# Reading a minibinder interface, edit by edit

The target is a pyridoxamine 5'-phosphate oxidase N-terminal domain-containing protein from *Paenibacillus*.

Target sequence: MLKTEQLEERIVKVLEDNDVCSFGTVSGNQPRVRYMALLHEGMTVYLATNSKTDKVDELKENNNVFVLVGYDGRKSDEILQIAAKAEVCEDRSLREKLWNAKFEAWFKGPHDPEYVILKVTPTRVEFYEGSTEPQVWEK

Starting minibinder: MVERLRAELKRLLQQFAAATSHDDQMAYAFQILRVMSKLSRETGGKFRLSEEEFGPAKVAAFRAFAKKNIQ

Computed backbone of the complex, before any changes:
Amino acid sequence: MLKTEQLEERIVKVLEDNDVCSFGTVSGNQPRVRYMALLHEGMTVYLATNSKTDKVDELKENNNVFVLVGYDGRKSDEILQIAAKAEVCEDRSLREKLWNAKFEAWFKGPHDPEYVILKVTPTRVEFYEGSTEPQVWEK
Amino acid sequence: MVERLRAELKRLLQQFAAATSHDDQMAYAFQILRVMSKLSRETGGKFRLSEEEFGPAKVAAFRAFAKKNIQ
Repeated sequence: MLKTEQLEERIVKVLEDNDVCSFGTVSGNQPRVRYMALLHEGMTVYLATNSKTDKVDELKENNNVFVLVGYDGRKSDEILQIAAKAEVCEDRSLREKLWNAKFEAWFKGPHDPEYVILKVTPTRVEFYEGSTEPQVWEK
Repeated sequence: MVERLRAELKRLLQQFAAATSHDDQMAYAFQILRVMSKLSRETGGKFRLSEEEFGPAKVAAFRAFAKKNIQ
């Protein structure tokens, strides 16, 4: 039974502790899911992706997305299930601001023309901590 | 400490290269990304995944795996 401010702090901690997430999109009526590299600022999720992928076009058609957080190569019972809206951001200053060296696995640098940021704004977050009853954050 | 994180990254890249199952490769890849993210913070964004420091074959294998499995 956390107050909203305390629940946000717990959610942000899980986001900080995870460098990868599962990201769900919808193409027509078909869900699609893949692993993606994860960043955040507070409760806002940022994902780096290649501008040429199908997910960029999918988001232009349907911006409803889902983010699952809770596995990072080590054991953890803290899980986030995040319903959200996504938008493609090609703003140069945002790409530079959010650049993280882990993105060198995919991109040559913050100026790589294929490097784009997805801004993912949560509308509902379910925080599970070893239980079937989540704590729920809503916008 | 940056030197300890660099040593850990070298160890993880070796373990990734030696791994024989996809599940182990994914687990090591996630841990590599975590250490790289810590190095990015500790170096003020100056850290680079250098082939000279970490080995060209290991870096190339990790990058290929990441591009295929984490999009």

All structures and binding effects here are computed estimates that only experiments could confirm.

## 1. Leu33→Val and Phe47→Asn

With Leu33→Val and Phe47→Asn, predicted binding is weaker than for the starting design. Leu33, on the binder's second helix, packs against target Lys102 and Trp106. The shorter valine keeps Lys102 and touches Val20, but no longer reaches the tryptophan. In the following loop, Phe47 rests on target Ala101, whereas asparagine only grazes Ala101 and Glu104.

Elsewhere, binder Ser37 loses its hydrogen bond to target Asn100, and binder Arg41 its salt bridge to target Glu16. Both edits shrink a hydrophobic side chain, so either could be responsible. The starting design remains the current lead.

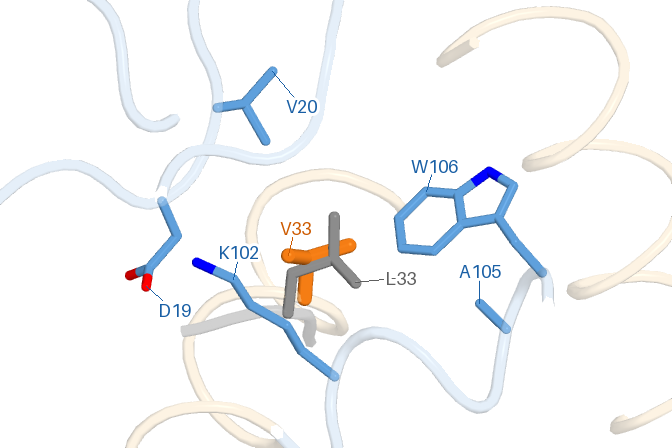
Leu33→Val, with the old side chain in gray, the new one in orange, and target residues including Val20, Lys102 and Trp106 in blue. Here and below, any dashes link polar atoms that lie close in one sampled model; the description keeps to bonds found in a majority of the models.

## 2. Ser40→His and Lys67→Arg

The pair Ser40→His and Lys67→Arg improves predicted binding. On the second helix, Ser40 touches target Ala101 and hydrogen-bonds to its backbone. Histidine keeps that bond, adds one to the backbone of Trp99, and lies against Trp99, Asn100 and Ala101. Its ring offers both a flat packing surface and polar nitrogens.

On the third helix, Arg67 packs on target Trp106 as lysine did, and also bonds to the backbone of Ala105. Either edit may supply the gain, and both enter the current lead.

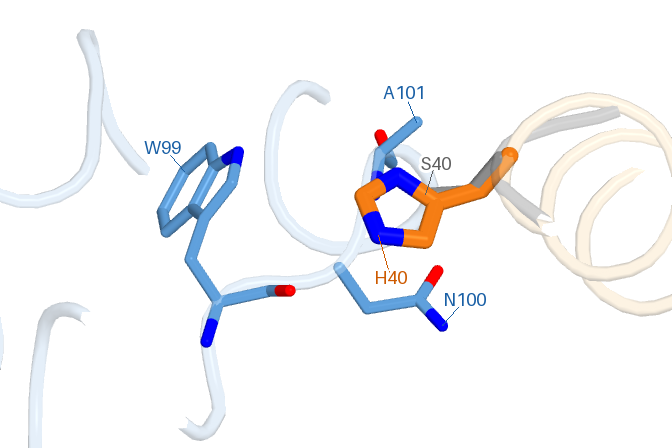
Ser40→His beside target Trp99, Asn100 and Ala101.

## 3. Gln31→Leu and Ser40's replacement, His40→Ile

Predicted binding is reduced by Gln31→Leu together with His40→Ile. Leucine still touches target Gly73 from the second helix, but cannot make glutamine's hydrogen bond to that residue's backbone. Isoleucine packs on target Ala101 and Lys102, giving up histidine's bonds to Trp99 and Ala101.

Other contacts shift too, and binder Leu49 loses its backbone bond to target Glu104. A plausible reading is that nonpolar side chains leave the target's backbone groups without partners. Neither edit is kept.

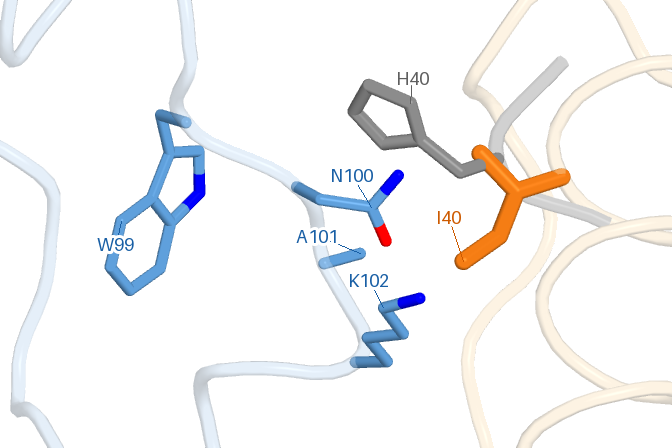
His40→Ile near target Trp99, Asn100, Ala101 and Lys102.

## 4. Phe16→Leu

Phe16→Leu alone gives stronger predicted binding. The position lies on the binder's first helix, and neither side chain makes a steady contact with the target, so the contacts do not explain the gain. Leucine favors helices and might help the binder's own fold, but that is conjecture. The edit joins the current lead.

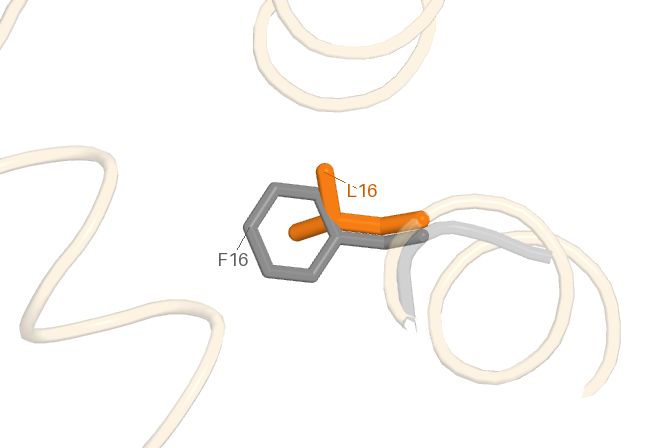
Phe16→Leu, with no target residue close enough to be drawn.

## 5. Phe30→Tyr and Arg63→His

Combining Phe30→Tyr with Arg63→His makes predicted binding much weaker. Phe30, on the second helix, sits against target Val20, Tyr35 and Asp72. Tyrosine loses Tyr35 and touches Tyr71 and Gly73 instead, with no hydrogen bond seen for its hydroxyl. Burying an unpaired polar group is generally costly.

On the third helix, histidine packs on target Glu104 and Ala105 but lacks arginine's bond to the Glu104 backbone. The two effects cannot be separated, and the current lead stands.

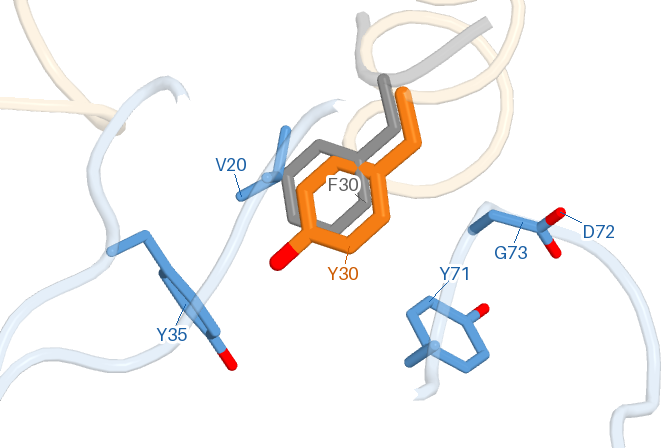
Phe30→Tyr among target Val20, Tyr35, Tyr71, Asp72 and Gly73.

## 6. Arg41→Asn and Gln71→Ile

For Arg41→Asn plus Gln71→Ile, predicted binding is reduced. Arg41 forms a salt bridge from the second helix to target Glu16, while the short, neutral asparagine finds no steady partner. At the binder's C-terminus, isoleucine preserves the backbone-to-backbone bond with target Tyr35 but loses glutamine's bond to the backbone of Ala48.

Binder Arg34 gains a salt bridge to target Asp19, apparently too little to offset these polar losses. The variant is set aside.

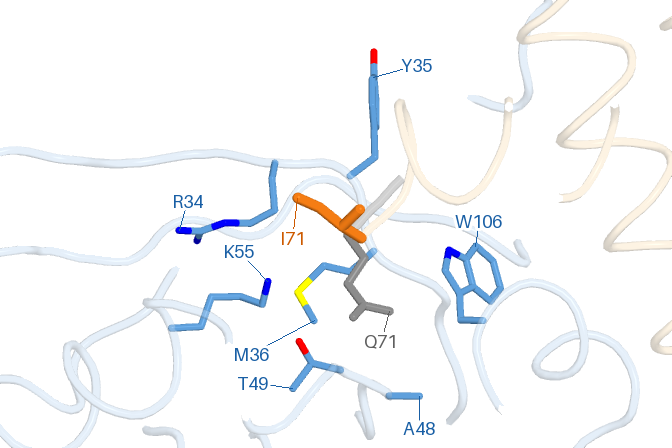
Gln71→Ile with nearby target residues, including Tyr35, Ala48 and Thr49.

## 7. Met36→Glu and Ser37→Gln

Predicted binding falls sharply with Met36→Glu and Ser37→Gln, neighbors on the second helix. In the current lead, Met36 packs on target Lys102, and Ser37 hydrogen-bonds to target Asp19 and Asn100.

The variant cannot be placed reliably on the target, so its contacts are unknown. Glutamate might seem a natural partner for lysine, but methionine probably uses the hydrocarbon part of that side chain. Glutamine may also be too long for serine's niche. Both edits are dropped.

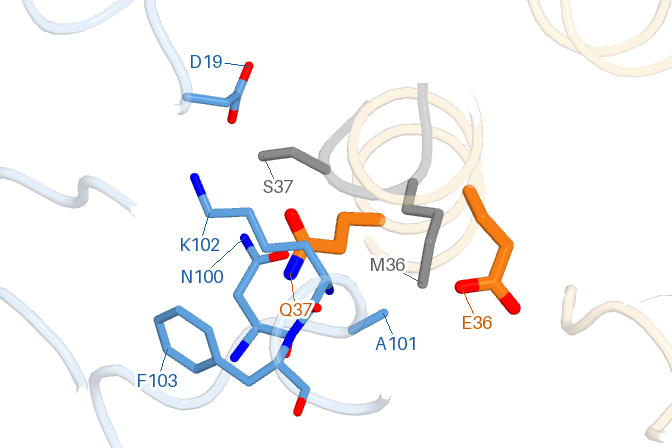
Ser37→Gln and Met36→Glu, laid onto the earlier design's pose near target Asp19, Asn100 and Lys102.

## 8. His40→Ser and Gln71→Trp

His40→Ser paired with Gln71→Trp greatly reduces predicted binding. Serine retains only target Ala101, surrendering the bond to Trp99 and the packing on Trp99 and Asn100. Tryptophan, like isoleucine before it, keeps the main-chain bond to target Tyr35 and loses the bond to Ala48.

A main-chain bond can survive very different side chains, so its persistence says little about whether an edit fits. The losses at either position could matter here, and the current lead is retained.

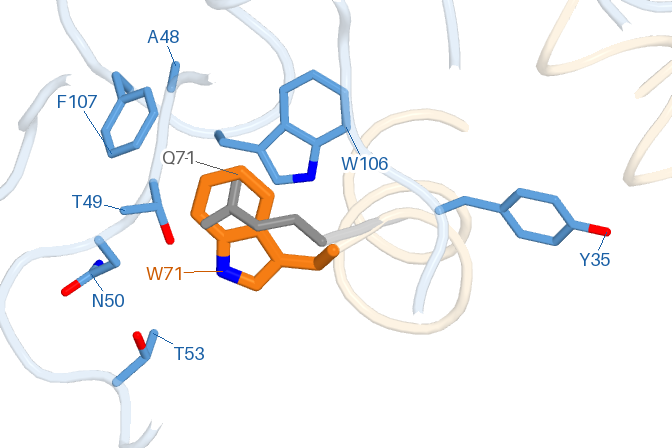
Gln71→Trp with surrounding target residues, including Tyr35, Ala48 and Trp106.

## 9. Ala57→Glu and Phe62→Leu

With Ala57→Glu and Phe62→Leu, both on the third helix, predicted binding is stronger. Position 57 has no steady target contact before or after. Leucine at 62 packs on target Ala105 just as phenylalanine did, so an aromatic ring seems unnecessary there.

Binder Leu49 now packs on target Glu104, and binder Arg67 gains a bond to the backbone of target Trp106. The smaller leucine may let this region settle closer, though its effect is not isolated. Both edits are carried forward.

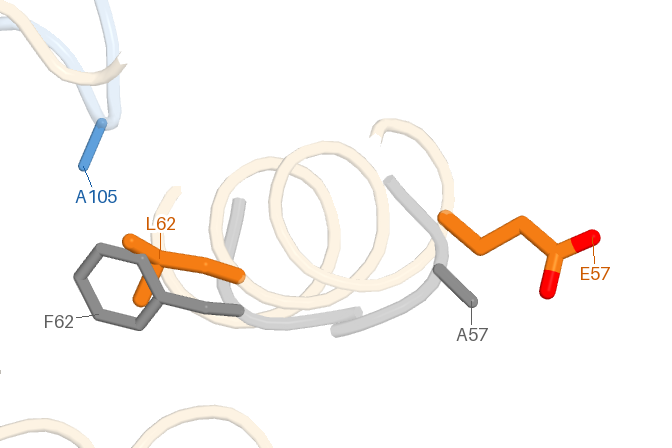
Phe62→Leu and Ala57→Glu, shown with target Ala105.

## 10. Leu33→Phe

The single edit Leu33→Phe weakens predicted binding. The ring keeps leucine's contacts with target Lys102 and Trp106 and adds Val20, but binder Arg67 loses its bond to the Trp106 backbone.

Touching more of the target is not automatically better. Together with the valine variant, this suggests a space suited to leucine's size and shape. Leu33 stays.

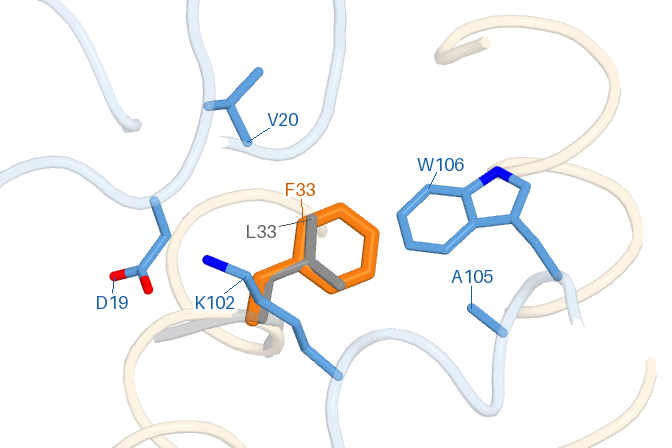
Leu33→Phe near target Val20, Lys102 and Trp106.

## 11. Met36→Trp

Predicted binding is much weaker after Met36→Trp. Methionine touches only target Lys102, while tryptophan spreads across Ala101, Lys102, Glu104 and Ala105.

Its neighbors pay for this. Binder Leu33 leaves target Lys102, His40 stops packing on target Trp99, and Leu49 loses its backbone bond to target Glu104, although binder Arg48 gains a salt bridge there. The rigid ring probably crowds a site that flexible methionine fits, and the edit is not kept.

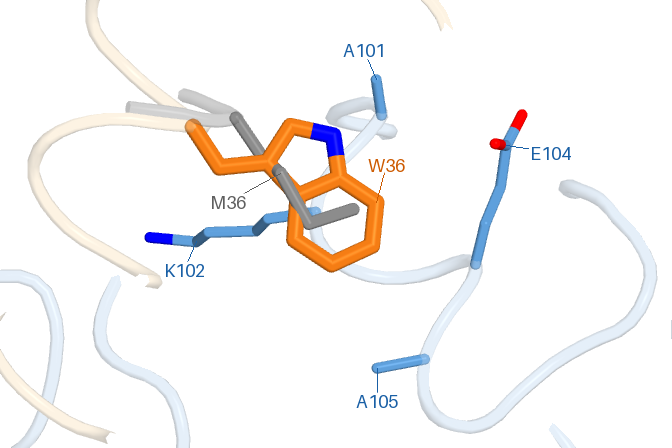
Met36→Trp against target Ala101, Lys102, Glu104 and Ala105.

## 12. Asp23→Ala and Arg63→Lys

Asp23→Ala with Arg63→Lys leaves predicted binding essentially unchanged. Position 23, on the second helix, has no steady target contact in either form. Lysine still packs on target Ala105 but lacks the bond to the Glu104 backbone, and binder Arg67 loses its bond to target Trp106.

These bonds therefore appear dispensable, unless the alanine compensates. That also argues against blaming the fifth variant's drop on the missing Glu104 bond alone. The current lead does not change.

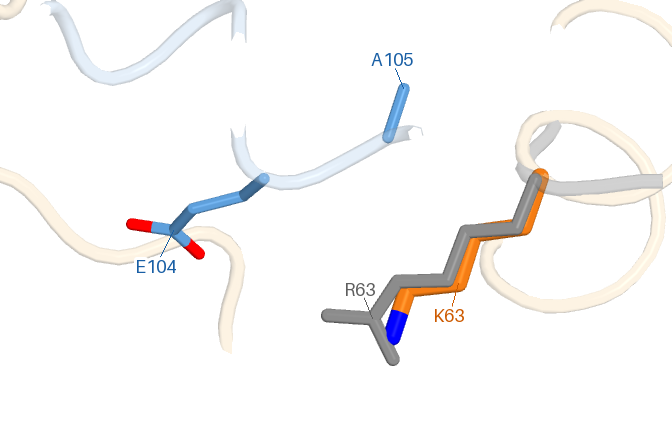
Arg63→Lys beside target Glu104 and Ala105.

## 13. His40→Arg and Arg41→Ile

Making His40→Arg and Arg41→Ile together sharply reduces predicted binding. Arginine at 40 packs on target Asn100 and Ala101 but makes neither of histidine's backbone bonds. Arg41 only brushes target Glu16 in the current lead, and isoleucine has no steady contact.

Binder Ser37 also loses target Asn100, and binder Arg34 switches its salt bridge from target Asp72 to Asp19. Being able to donate hydrogen bonds seems insufficient at 40 without the right geometry, though the isoleucine may share the blame. Neither edit is adopted.

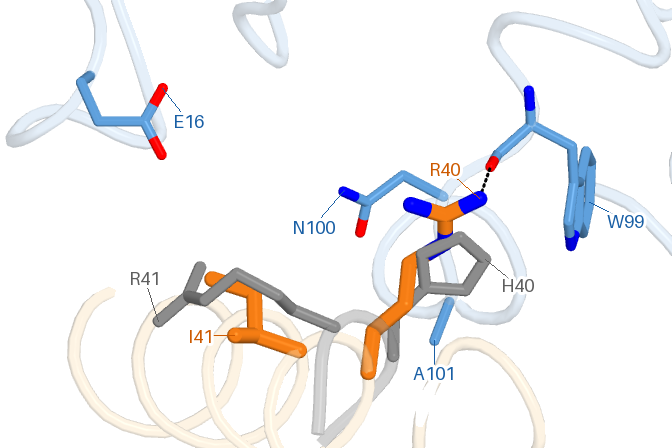
His40→Arg and Arg41→Ile near target Glu16, Trp99, Asn100 and Ala101.

## 14. Leu62→Asn and Arg63→Tyr

Predicted binding is far weaker with Leu62→Asn and Arg63→Tyr. Polar asparagine loses leucine's contact with target Ala105. Tyrosine packs on target Glu104 and Ala105 and hydrogen-bonds to Glu104, replacing arginine's bond to its backbone.

Despite some new contacts elsewhere, binder Leu33 and Ala66 lose their packing and backbone bond, respectively, with target Trp106. Removing a hydrophobic group at 62 or adding a ring at 63 may unseat this region. The current lead holds.

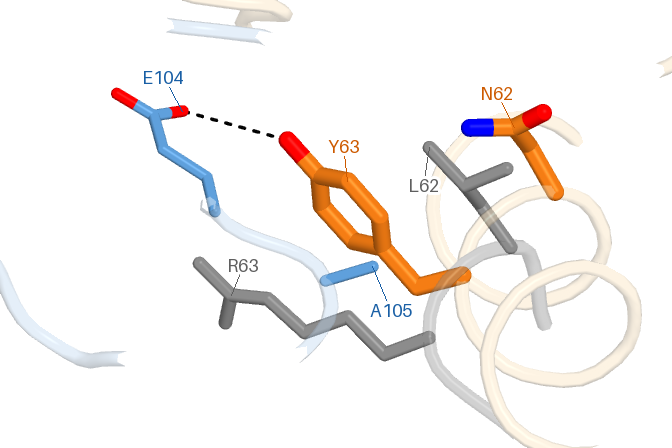
Arg63→Tyr and Leu62→Asn beside target Glu104 and Ala105.

## 15. His40→Leu and Leu49→Lys

His40→Leu combined with Leu49→Lys makes predicted binding much weaker. No trustworthy bound arrangement emerges, so only the old contacts offer clues. Leucine's side chain cannot reproduce histidine's bonds to target Trp99 and Ala101.

In the binder's loop, Leu49 packs on target Glu104 and bonds to it through its own backbone. Lysine offers a complementary charge, but may disturb the packing that positions this loop. Both edits are discarded.

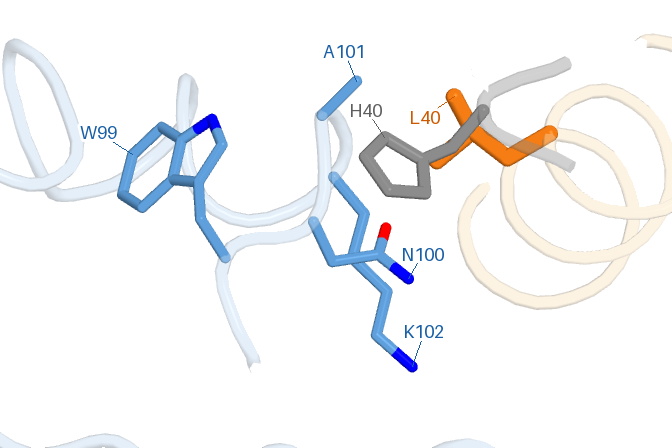
His40→Leu near target Trp99, Asn100, Ala101 and Lys102.

## 16. Arg67→Phe

Arg67→Phe reduces predicted binding. Arginine packs on target Trp106 and bonds to its backbone, whereas phenylalanine makes only glancing contact. Two aromatic rings do not necessarily stack. Since the twelfth variant tolerates losing the bond, the lost packing may matter more. Arg67 is retained.

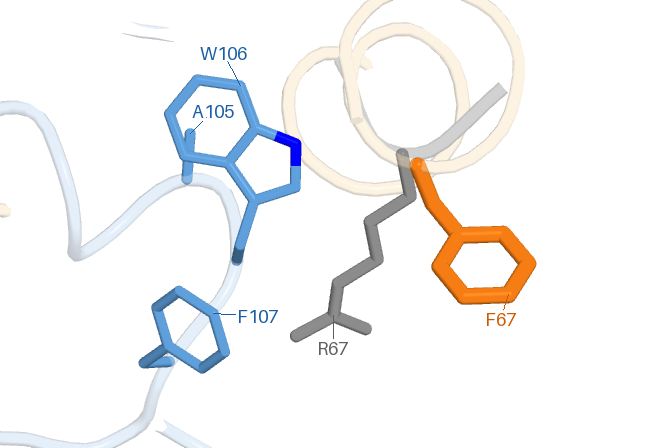
Arg67→Phe near target Ala105, Trp106 and Phe107.

## What the predictions favor

The best design is the ninth variant, carrying Phe16→Leu, Ser40→His, Ala57→Glu, Phe62→Leu and Lys67→Arg. Its predicted binding is much stronger than the starting design's, and its interface is modelled with confidence.

Final sequence: MVERLRAELKRLLQQLAAATSHDDQMAYAFQILRVMSKLHRETGGKFRLSEEEFGPEKVAALRAFARKNIQ

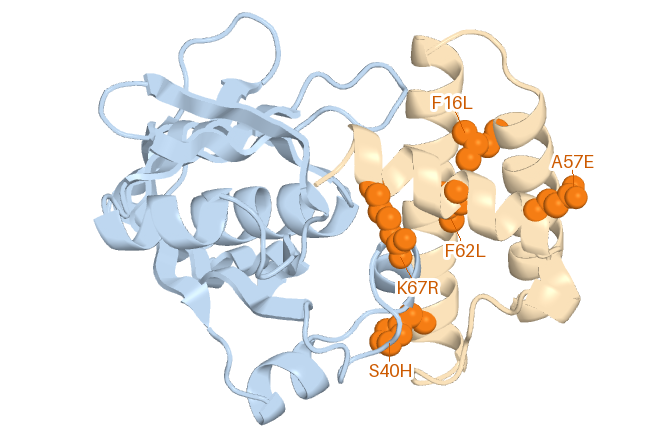
The final complex, with the target in pale blue, the binder in pale orange, and side chains that differ from the start as orange spheres.

Much of the interface follows target Trp99 to Trp106. Here the predictions favor moderately sized hydrophobic side chains on the binder: Leu33 and Met36 against target Lys102, Leu49 against Glu104, and Leu62 against Ala105. They also favor polar groups that reach a partner, namely binder His40 at the backbone of target Trp99 and Ala101, and binder Ser37 between target Asp19 and Asn100. Long, flexible, basic side chains suit binder positions 63 and 67, lying on target Ala105 and Trp106.

Beside this stretch, binder Phe30 covers target Val20 and Tyr35, and binder Arg34 pairs with target Asp72. The binder's Ile70 packs on target Tyr35, Met36 and Trp106, while its Gln71 bonds to target Tyr35 and Thr49. Arg34 and Ile70 are never edited, and many other preferences rest on paired edits.

The clearest things to avoid, from single edits, are the bulky aromatic rings tried at binder positions 33, 36 and 67. More tentatively, the predictions disfavor replacing His40 or Gln71, putting rings at 63, and adding polar groups at the hydrophobic positions 30, 36, 49 and 62.